The target is elongation factor Tu from Clostridia, the protein that delivers aminoacyl-tRNA to the ribosome.

The target segment used here: MDRKEIERGQVLAKPGSIKPHTKFNAEVYVLTKEEGGRHTPFFNGYRPQFYFRTTDVTGVAHLPEGVEMVMPGDNVKISIDLITPIAIEEGLRFAIREGGRTVGAGVVTGVRE

Its binding site lies mostly on loops and faces an 80-residue minibinder with three helices. All structures and binding outcomes here are computed rather than measured.

The starting binder: GALAEIFATMREIERLLRREDYLSEEVQRRVNELNGRLEVLAAGDRERQEILDVDLTRMIPRVLAEQRAERRRRERRRNQ

A model of the two together, with the target as the first chain:
Amino acid sequence: MDRKEIERGQVLAKPGSIKPHTKFNAEVYVLTKEEGGRHTPFFNGYRPQFYFRTTDVTGVAHLPEGVEMVMPGDNVKISIDLITPIAIEEGLRFAIREGGRTVGAGVVTGVRE
Amino acid sequence: GALAEIFATMREIERLLRREDYLSEEVQRRVNELNGRLEVLAAGDRERQEILDVDLTRMIPRVLAEQRAERRRRERRRNQ
Repeated sequence: MDRKEIERGQVLAKPGSIKPHTKFNAEVYVLTKEEGGRHTPFFNGYRPQFYFRTTDVTGVAHLPEGVEMVMPGDNVKISIDLITPIAIEEGLRFAIREGGRTVGAGVVTGVRE
Repeated sequence: GALAEIFATMREIERLLRREDYLSEEVQRRVNELNGRLEVLAAGDRERQEILDVDLTRMIPRVLAEQRAERRRRERRRNQ
């Protein structure tokens, strides 16, 4: 259980360099219906699952000022508030899911808390 | 039936988005819920999905454009 096991389990990131957060910013792509995504838009306060590595975490998407809705096929910058903390850092990729179906994909562009 | 519920749900979305407070947390939360309901009602049904793809995607952008224009008119009156 010494250096090698810890380093292998965290070899892609230094211990203490990836901290749990609930709030982060991301750039996302919302799948089209032809890609298997939604048929309806979403608005500020959309509450899907955010899939990081092997874990779904429910969170709330906040749209930027001037963006009133997000359509399938859009690229958009959003702020995300998770209901439980998870280890995240800038550059981490995630999926957006509803009922186990992938409806979007994103990358963390910064952490807020 | 399911079609009647789909059309009633789309009418409710339009009604909500036409409110003066359509950007409020309450209205936006409700619209997100109704869009989620439409996803469920249309799941596995091509005809129902086509209704969402055509009717909903035309109605929502039109209503939002009208609401944005109305907000701009209200802001101009306040600034005069």

On the target, the site comprises a loop from R38 to Y46, the loop residues E68, M69 and M71, the helical K33 and the strand residue R101. The binder's second helix runs along the first of these loops, and its third helix spans the site from target K33 to target E68. Each design is made from, and compared with, the template, meaning the best design so far.

The first design makes the change E39H in helix 2. The glutamate lies against target R38, H39 and T40, hydrogen-bonds to the backbone of the latter two and to the T40 side chain, and forms a salt bridge with target R101. The change is predicted to compromise affinity severely, and no reliable bound arrangement emerges. Histidine probably cannot replace a carboxylate that both accepts hydrogen bonds and pairs with a positive charge.

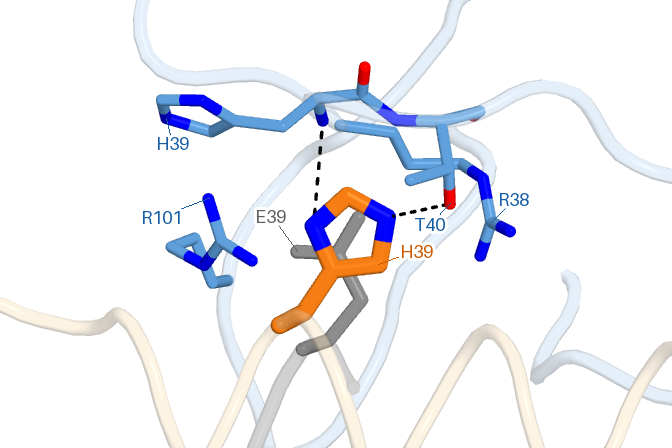
Binder E39H, with the old side chain gray, the new one orange, and target R38, H39, T40 and R101 blue. Only one of the repeated predictions is pictured each time, with dashes for its possible hydrogen bonds; the discussion ignores those that don't recur across predictions.

The next design combines N32D, E39L and I60V. Besides that glutamate, it alters N32 in helix 2, which hydrogen-bonds to the backbone of target F43 and N44, and I60 in helix 3, which rests on target P41 and M69. Predicted binding is greatly impaired, and the binder's placement is uncertain. Leucine cannot make the glutamate's polar contacts, though any of the three changes may contribute.

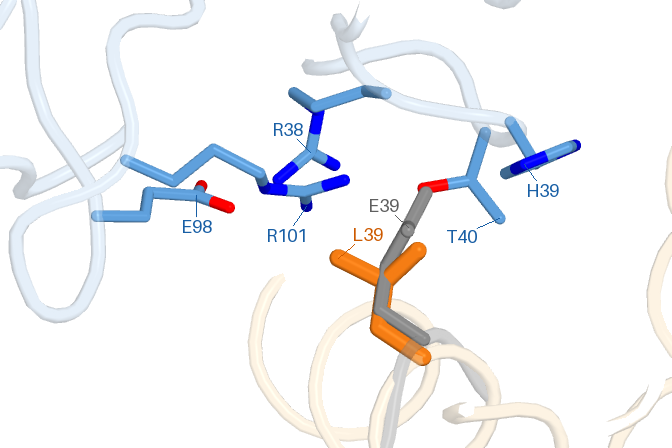
Binder E39L, overlaid on the template's pose, with target R38, H39, T40, E98 and R101.

R71N replaces an arginine late in helix 3 that forms a salt bridge with target E68. This change leaves modelled binding about as it is, and the template stays. The asparagine makes no lasting contact, so the bridge appears dispensable, perhaps because binder R68 also pairs with that glutamate.

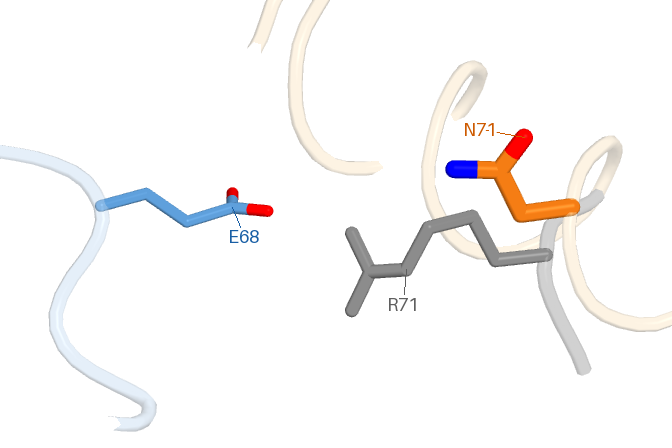
Binder R71N with target E68.

Q28T, E39T and Q49S come together. In helix 2, Q28 only grazes target F43, N44 and E68 while E39 holds its polar network; in helix 3, Q49 leans on target H39. The interface is expected to become weaker. Binder T28 gains contact with target F43 and a hydrogen bond to the N44 backbone, but binder T39 and S49 scarcely reach target R101 and H39, respectively. Those losses probably outweigh the gain.

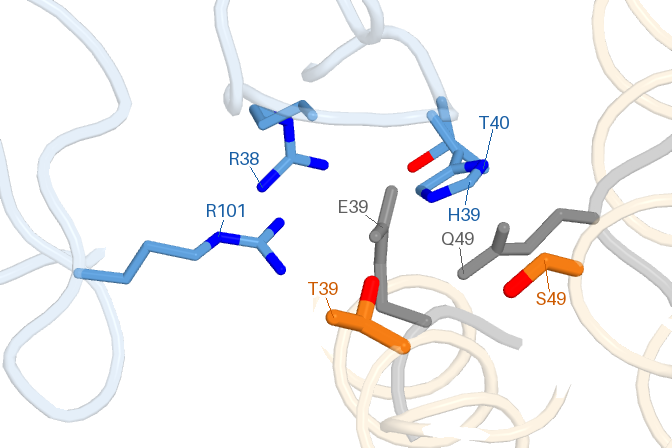
Binder E39T and Q49S with target R38, H39, T40 and R101.

Another design carries Y22K, N32D and T57I. Y22, in the loop after helix 1, hydrogen-bonds to target E68, N32 bonds to the target backbone, and T57 in helix 3 touches target M71. The computed verdict on binding is much worse, with no dependable complex. One possible cause is that aspartate, unlike asparagine, has no side-chain donor to offer a backbone carbonyl, but the changes are not separated.

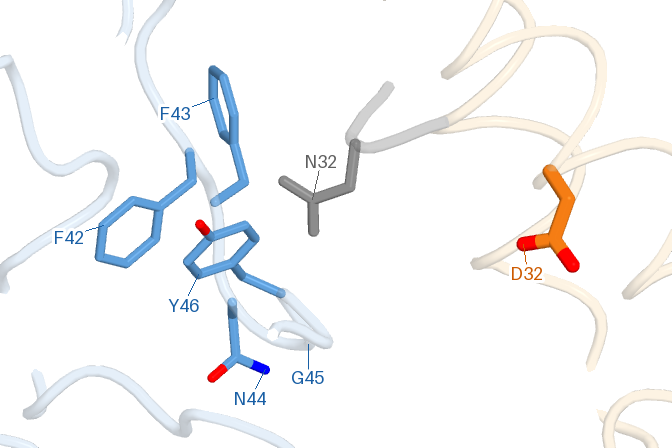
Binder N32D, overlaid on the template's pose, with target F42 through Y46.

Q28N and D53E shorten one side chain and lengthen another. Q28 sits at the fringe of target F43 and N44, and D53 in helix 3 touches target K33 and hydrogen-bonds to target H39. The pair boosts predicted affinity, and this design becomes the template. Binder N28 settles against target F43 and N44, while E53 trades the hydrogen bond for a salt bridge with target K33. Either the snugger amide or the charge pair could explain the gain.

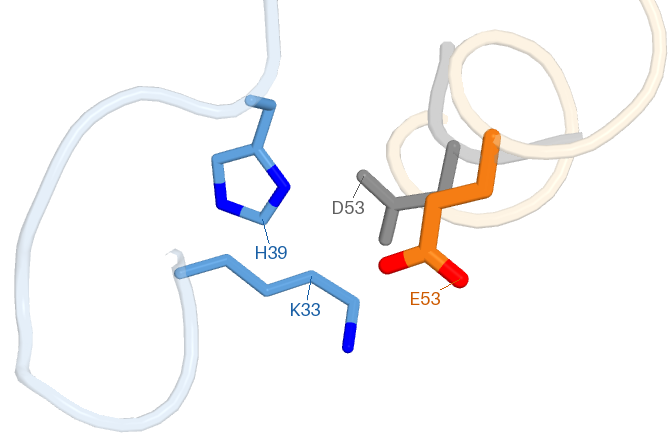
Binder D53E with target K33 and H39.

L38Q alters a helix 2 leucine that only brushes target T40. Binding is predicted to be badly impaired, and the binder has no well-defined position. So slight a contact does not explain this; the leucine may instead support the binder's own hydrophobic core.

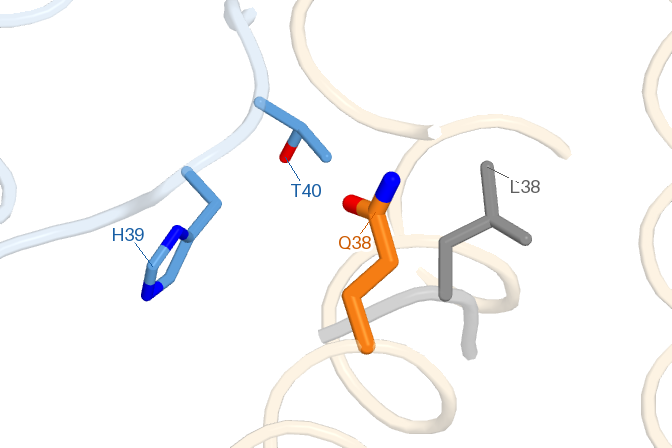
Binder L38Q, overlaid on the template's pose, with target H39 and T40.

N32D next appears with I60N and R68H. N32 bonds to the target backbone, I60 covers target P41, F43 and M69, and R68 in helix 3 pairs with target E68. Together these changes sharply weaken modelled binding, leaving no trustworthy pose. A polar residue on a hydrophobic patch, a missing donor and a lost positive charge are all plausible causes.

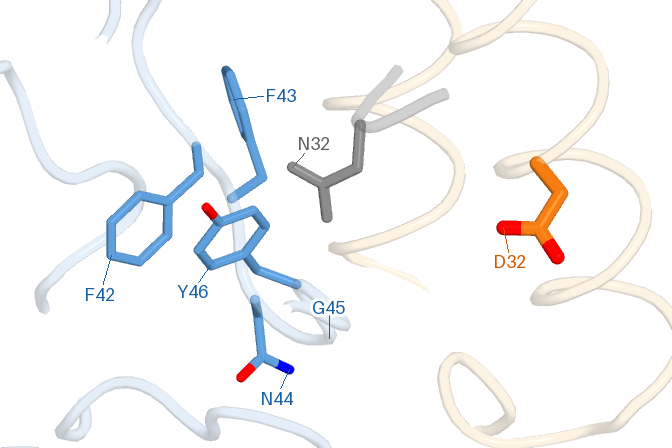
Binder N32D, superimposed on the template's pose, beside target F42 through Y46.

R29A trims a helix 2 arginine that has no persistent contact with the target. The interface is predicted to become stronger, and R29A joins the template. Alanine makes no steady contact either, and binder N28 loses its contact with target N44, so the contacts do not explain the gain. Alanine's preference for helices may play a part.

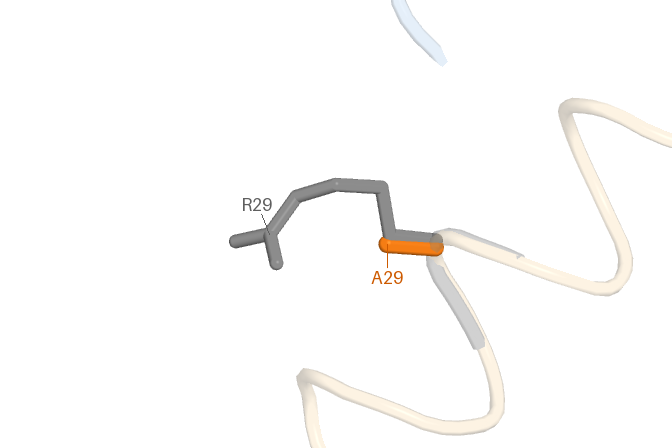
Binder R29A, with no target residue near enough to show.

R48A makes the same substitution in helix 3, again at an arginine that does not engage the target. The computed verdict on binding is about steady, and the change is not kept. The alanine also stays clear of the target, suggesting that removing an arginine is not helpful in itself.

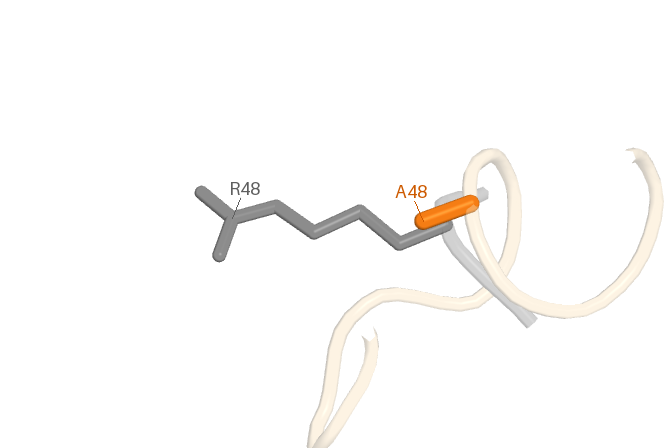
Binder R48A, with no target residue close enough to draw.

Y22W enlarges the loop tyrosine that lies against target E68 and hydrogen-bonds to it. The change heavily compromises predicted affinity. Tryptophan still touches E68, but the hydrogen bond is gone and the binder shifts: its P61, L64 and R68 lose their packing against target M69, F43 and E68, respectively. The tyrosine's size and hydroxyl seem to help seat helix 3.

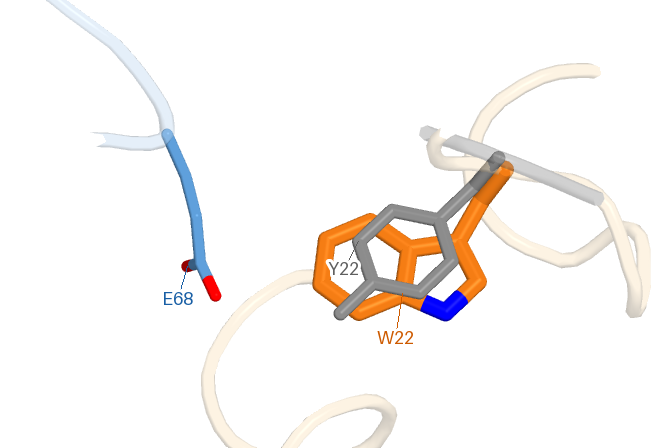
Binder Y22W with target E68.

L23K changes the neighboring loop residue, a leucine that also rests against target E68. Modelled binding is strongly impaired. Despite its opposite charge, the lysine finds no stable partner on the target. Binder S24 and V27 pick up contacts with target N44 and F43, but binder Y22 lets go of target E68 and N32 loses its bond to the target F43 backbone. The leucine probably holds the binder's loop in shape.

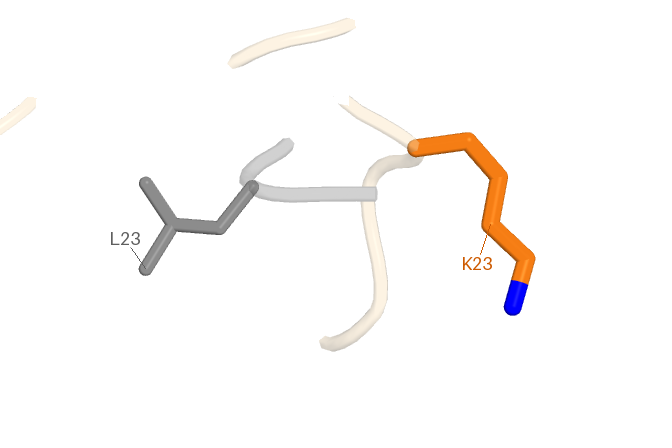
Binder L23K, with the template overlaid on the new pose and no target residue near enough to show.

Q49N shortens the helix 3 glutamine that leans on target H39. This change weakens predicted binding. The asparagine keeps that contact and even adds a hydrogen bond to the histidine, so the contacts do not account for the result. An extra hydrogen bond need not mean a better design.

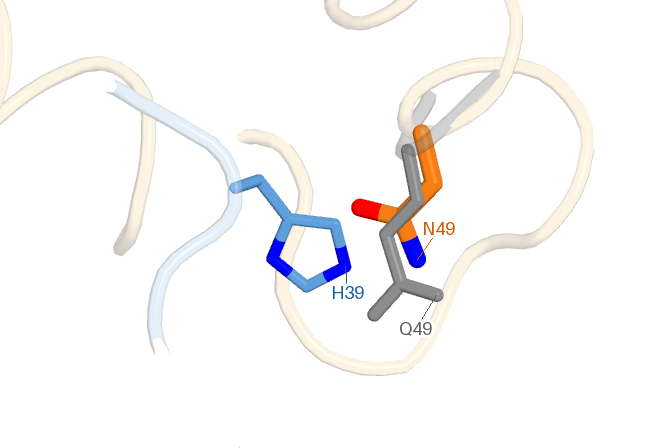
Binder Q49N with target H39.

E39Q, I60Y and R68N alter the glutamate paired with target R101, the isoleucine on target P41 and M69, and the arginine paired with target E68. The interface is expected to become much weaker. Binder Q39 keeps the hydrogen bonds but not the salt bridge, and N68 hardly reaches target E68. Binder Y60 and N28 add contacts with target F43 and N44, while P61 leaves target M69. The lost charge pairs are a likely cause, although tyrosine's bulk may also matter.

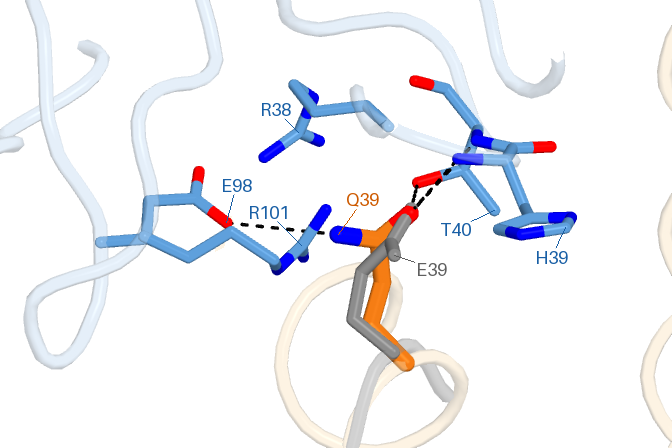
Binder E39Q with target R38, H39, T40, E98 and R101.

L17I, N28F and E53K form the next design. L17 in helix 1 and N28 both touch target F43, and E53 pairs with target K33. The computed verdict on binding is far worse, with no credible docked structure. Lysine may repel target K33, and the other two changes may spoil the fit around target F43.

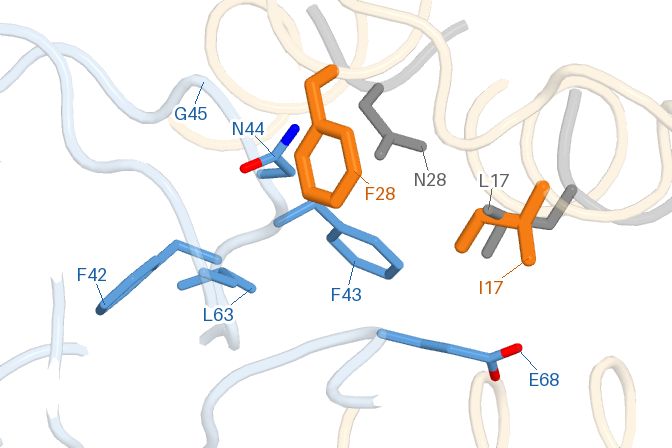
Binder N28F and L17I, overlaid on the template's pose, with target F42 through G45, L63 and E68.

R68M and R71D replace both arginines that form salt bridges with target E68. The pair is predicted to compromise affinity severely, and the binder cannot be placed reliably. Since R71N was tolerated, the likely trouble is losing binder R68, bringing a negative charge near target E68, or both.

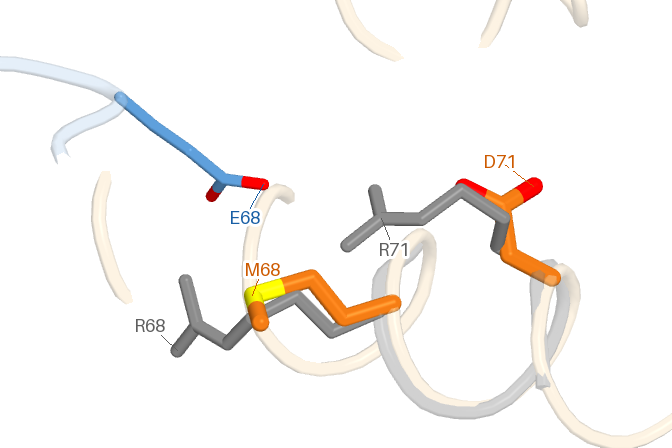
Binder R68M and R71D, overlaid on the template's pose, with target E68.

N32F and E39W put aromatic rings in place of two helix 2 residues that hydrogen-bond to the target's loop backbone. Predicted binding is greatly impaired, and the bound geometry is unresolved. The rings probably crowd the loop without reproducing those bonds.

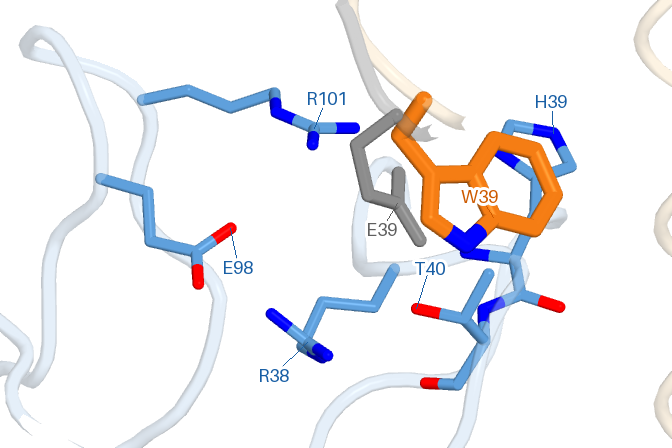
Binder E39W, overlaid on the template's pose, with target R38, H39, T40, E98 and R101.

L3R, R46A and E53D are made together. L3 in helix 1 and R46 in helix 3 have no lasting target contact, while E53 pairs with target K33. These changes strengthen modelled binding, and all three enter the template. R3 and A46 remain off the interface, and D53 still touches target K33 but swaps the salt bridge for its original hydrogen bond to target H39. No single change can take the credit, though that salt bridge seems unnecessary.

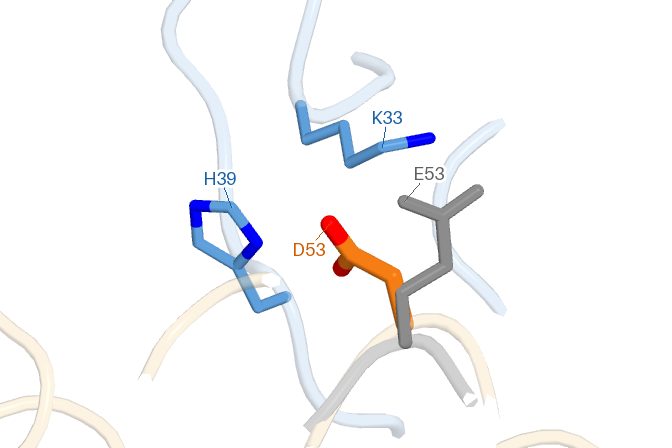
Binder E53D with target K33 and H39.

N28Q restores the starting glutamine where asparagine lies against target F43. The interface is predicted to become weaker, so the template keeps N28. Glutamine only skims target F43 and N44. This isolated change suggests that the shorter amide fits better and that Q28N contributed to the earlier paired gain.

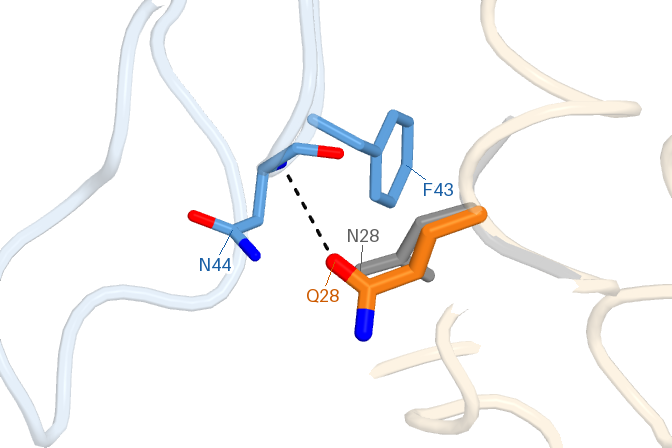
Binder N28Q with target F43 and N44.

The best design overall differs from the start by L3R, Q28N, R29A and R46A. Its predicted binding is far better than the start's, and its interface is modelled with confidence.

Its sequence: GARAEIFATMREIERLLRREDYLSEEVNARVNELNGRLEVLAAGDAERQEILDVDLTRMIPRVLAEQRAERRRRERRRNQ

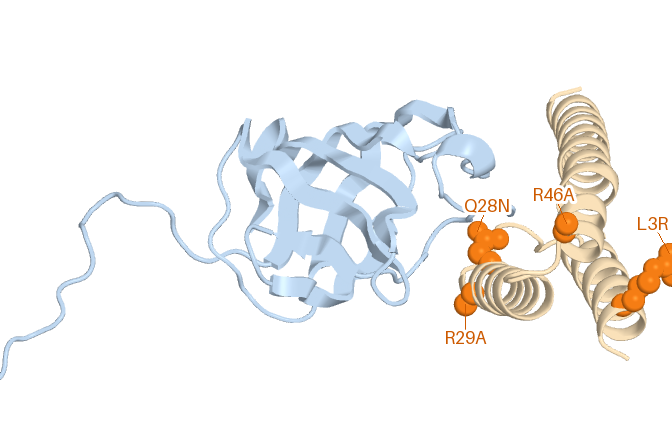
The final complex, with the target pale blue, the binder pale orange and the side chains that differ from the start as orange spheres.

Against this target, the predictions favor a binder that meets the main loop with closely fitted polar groups. Glutamate at binder position 39 engages target H39, T40 and R101, and asparagine at 32 bonds to the backbone of target F43 and N44. Every design replacing either fares worse, although N32 is never changed alone. Asparagine is preferred to glutamine at binder position 28, the reverse holds at 49, and either acidic residue appears acceptable at 53.

Around target E68, the predictions favor binder Y22, L23 and probably R68, whereas R71 can give way to asparagine. The best design also keeps hydrophobic L17, I60 and L64 over the patch formed by target P41, F43 and M69. Binder L38 and A29 are favored despite little or no direct contact. The changes to avoid are tryptophan at 22, lysine at 23, glutamine at 38 and loss of the carboxylate at 39. On the less direct evidence of combined changes, the predictions also disfavor bulky rings against the main loop and like charges facing target K33 or E68.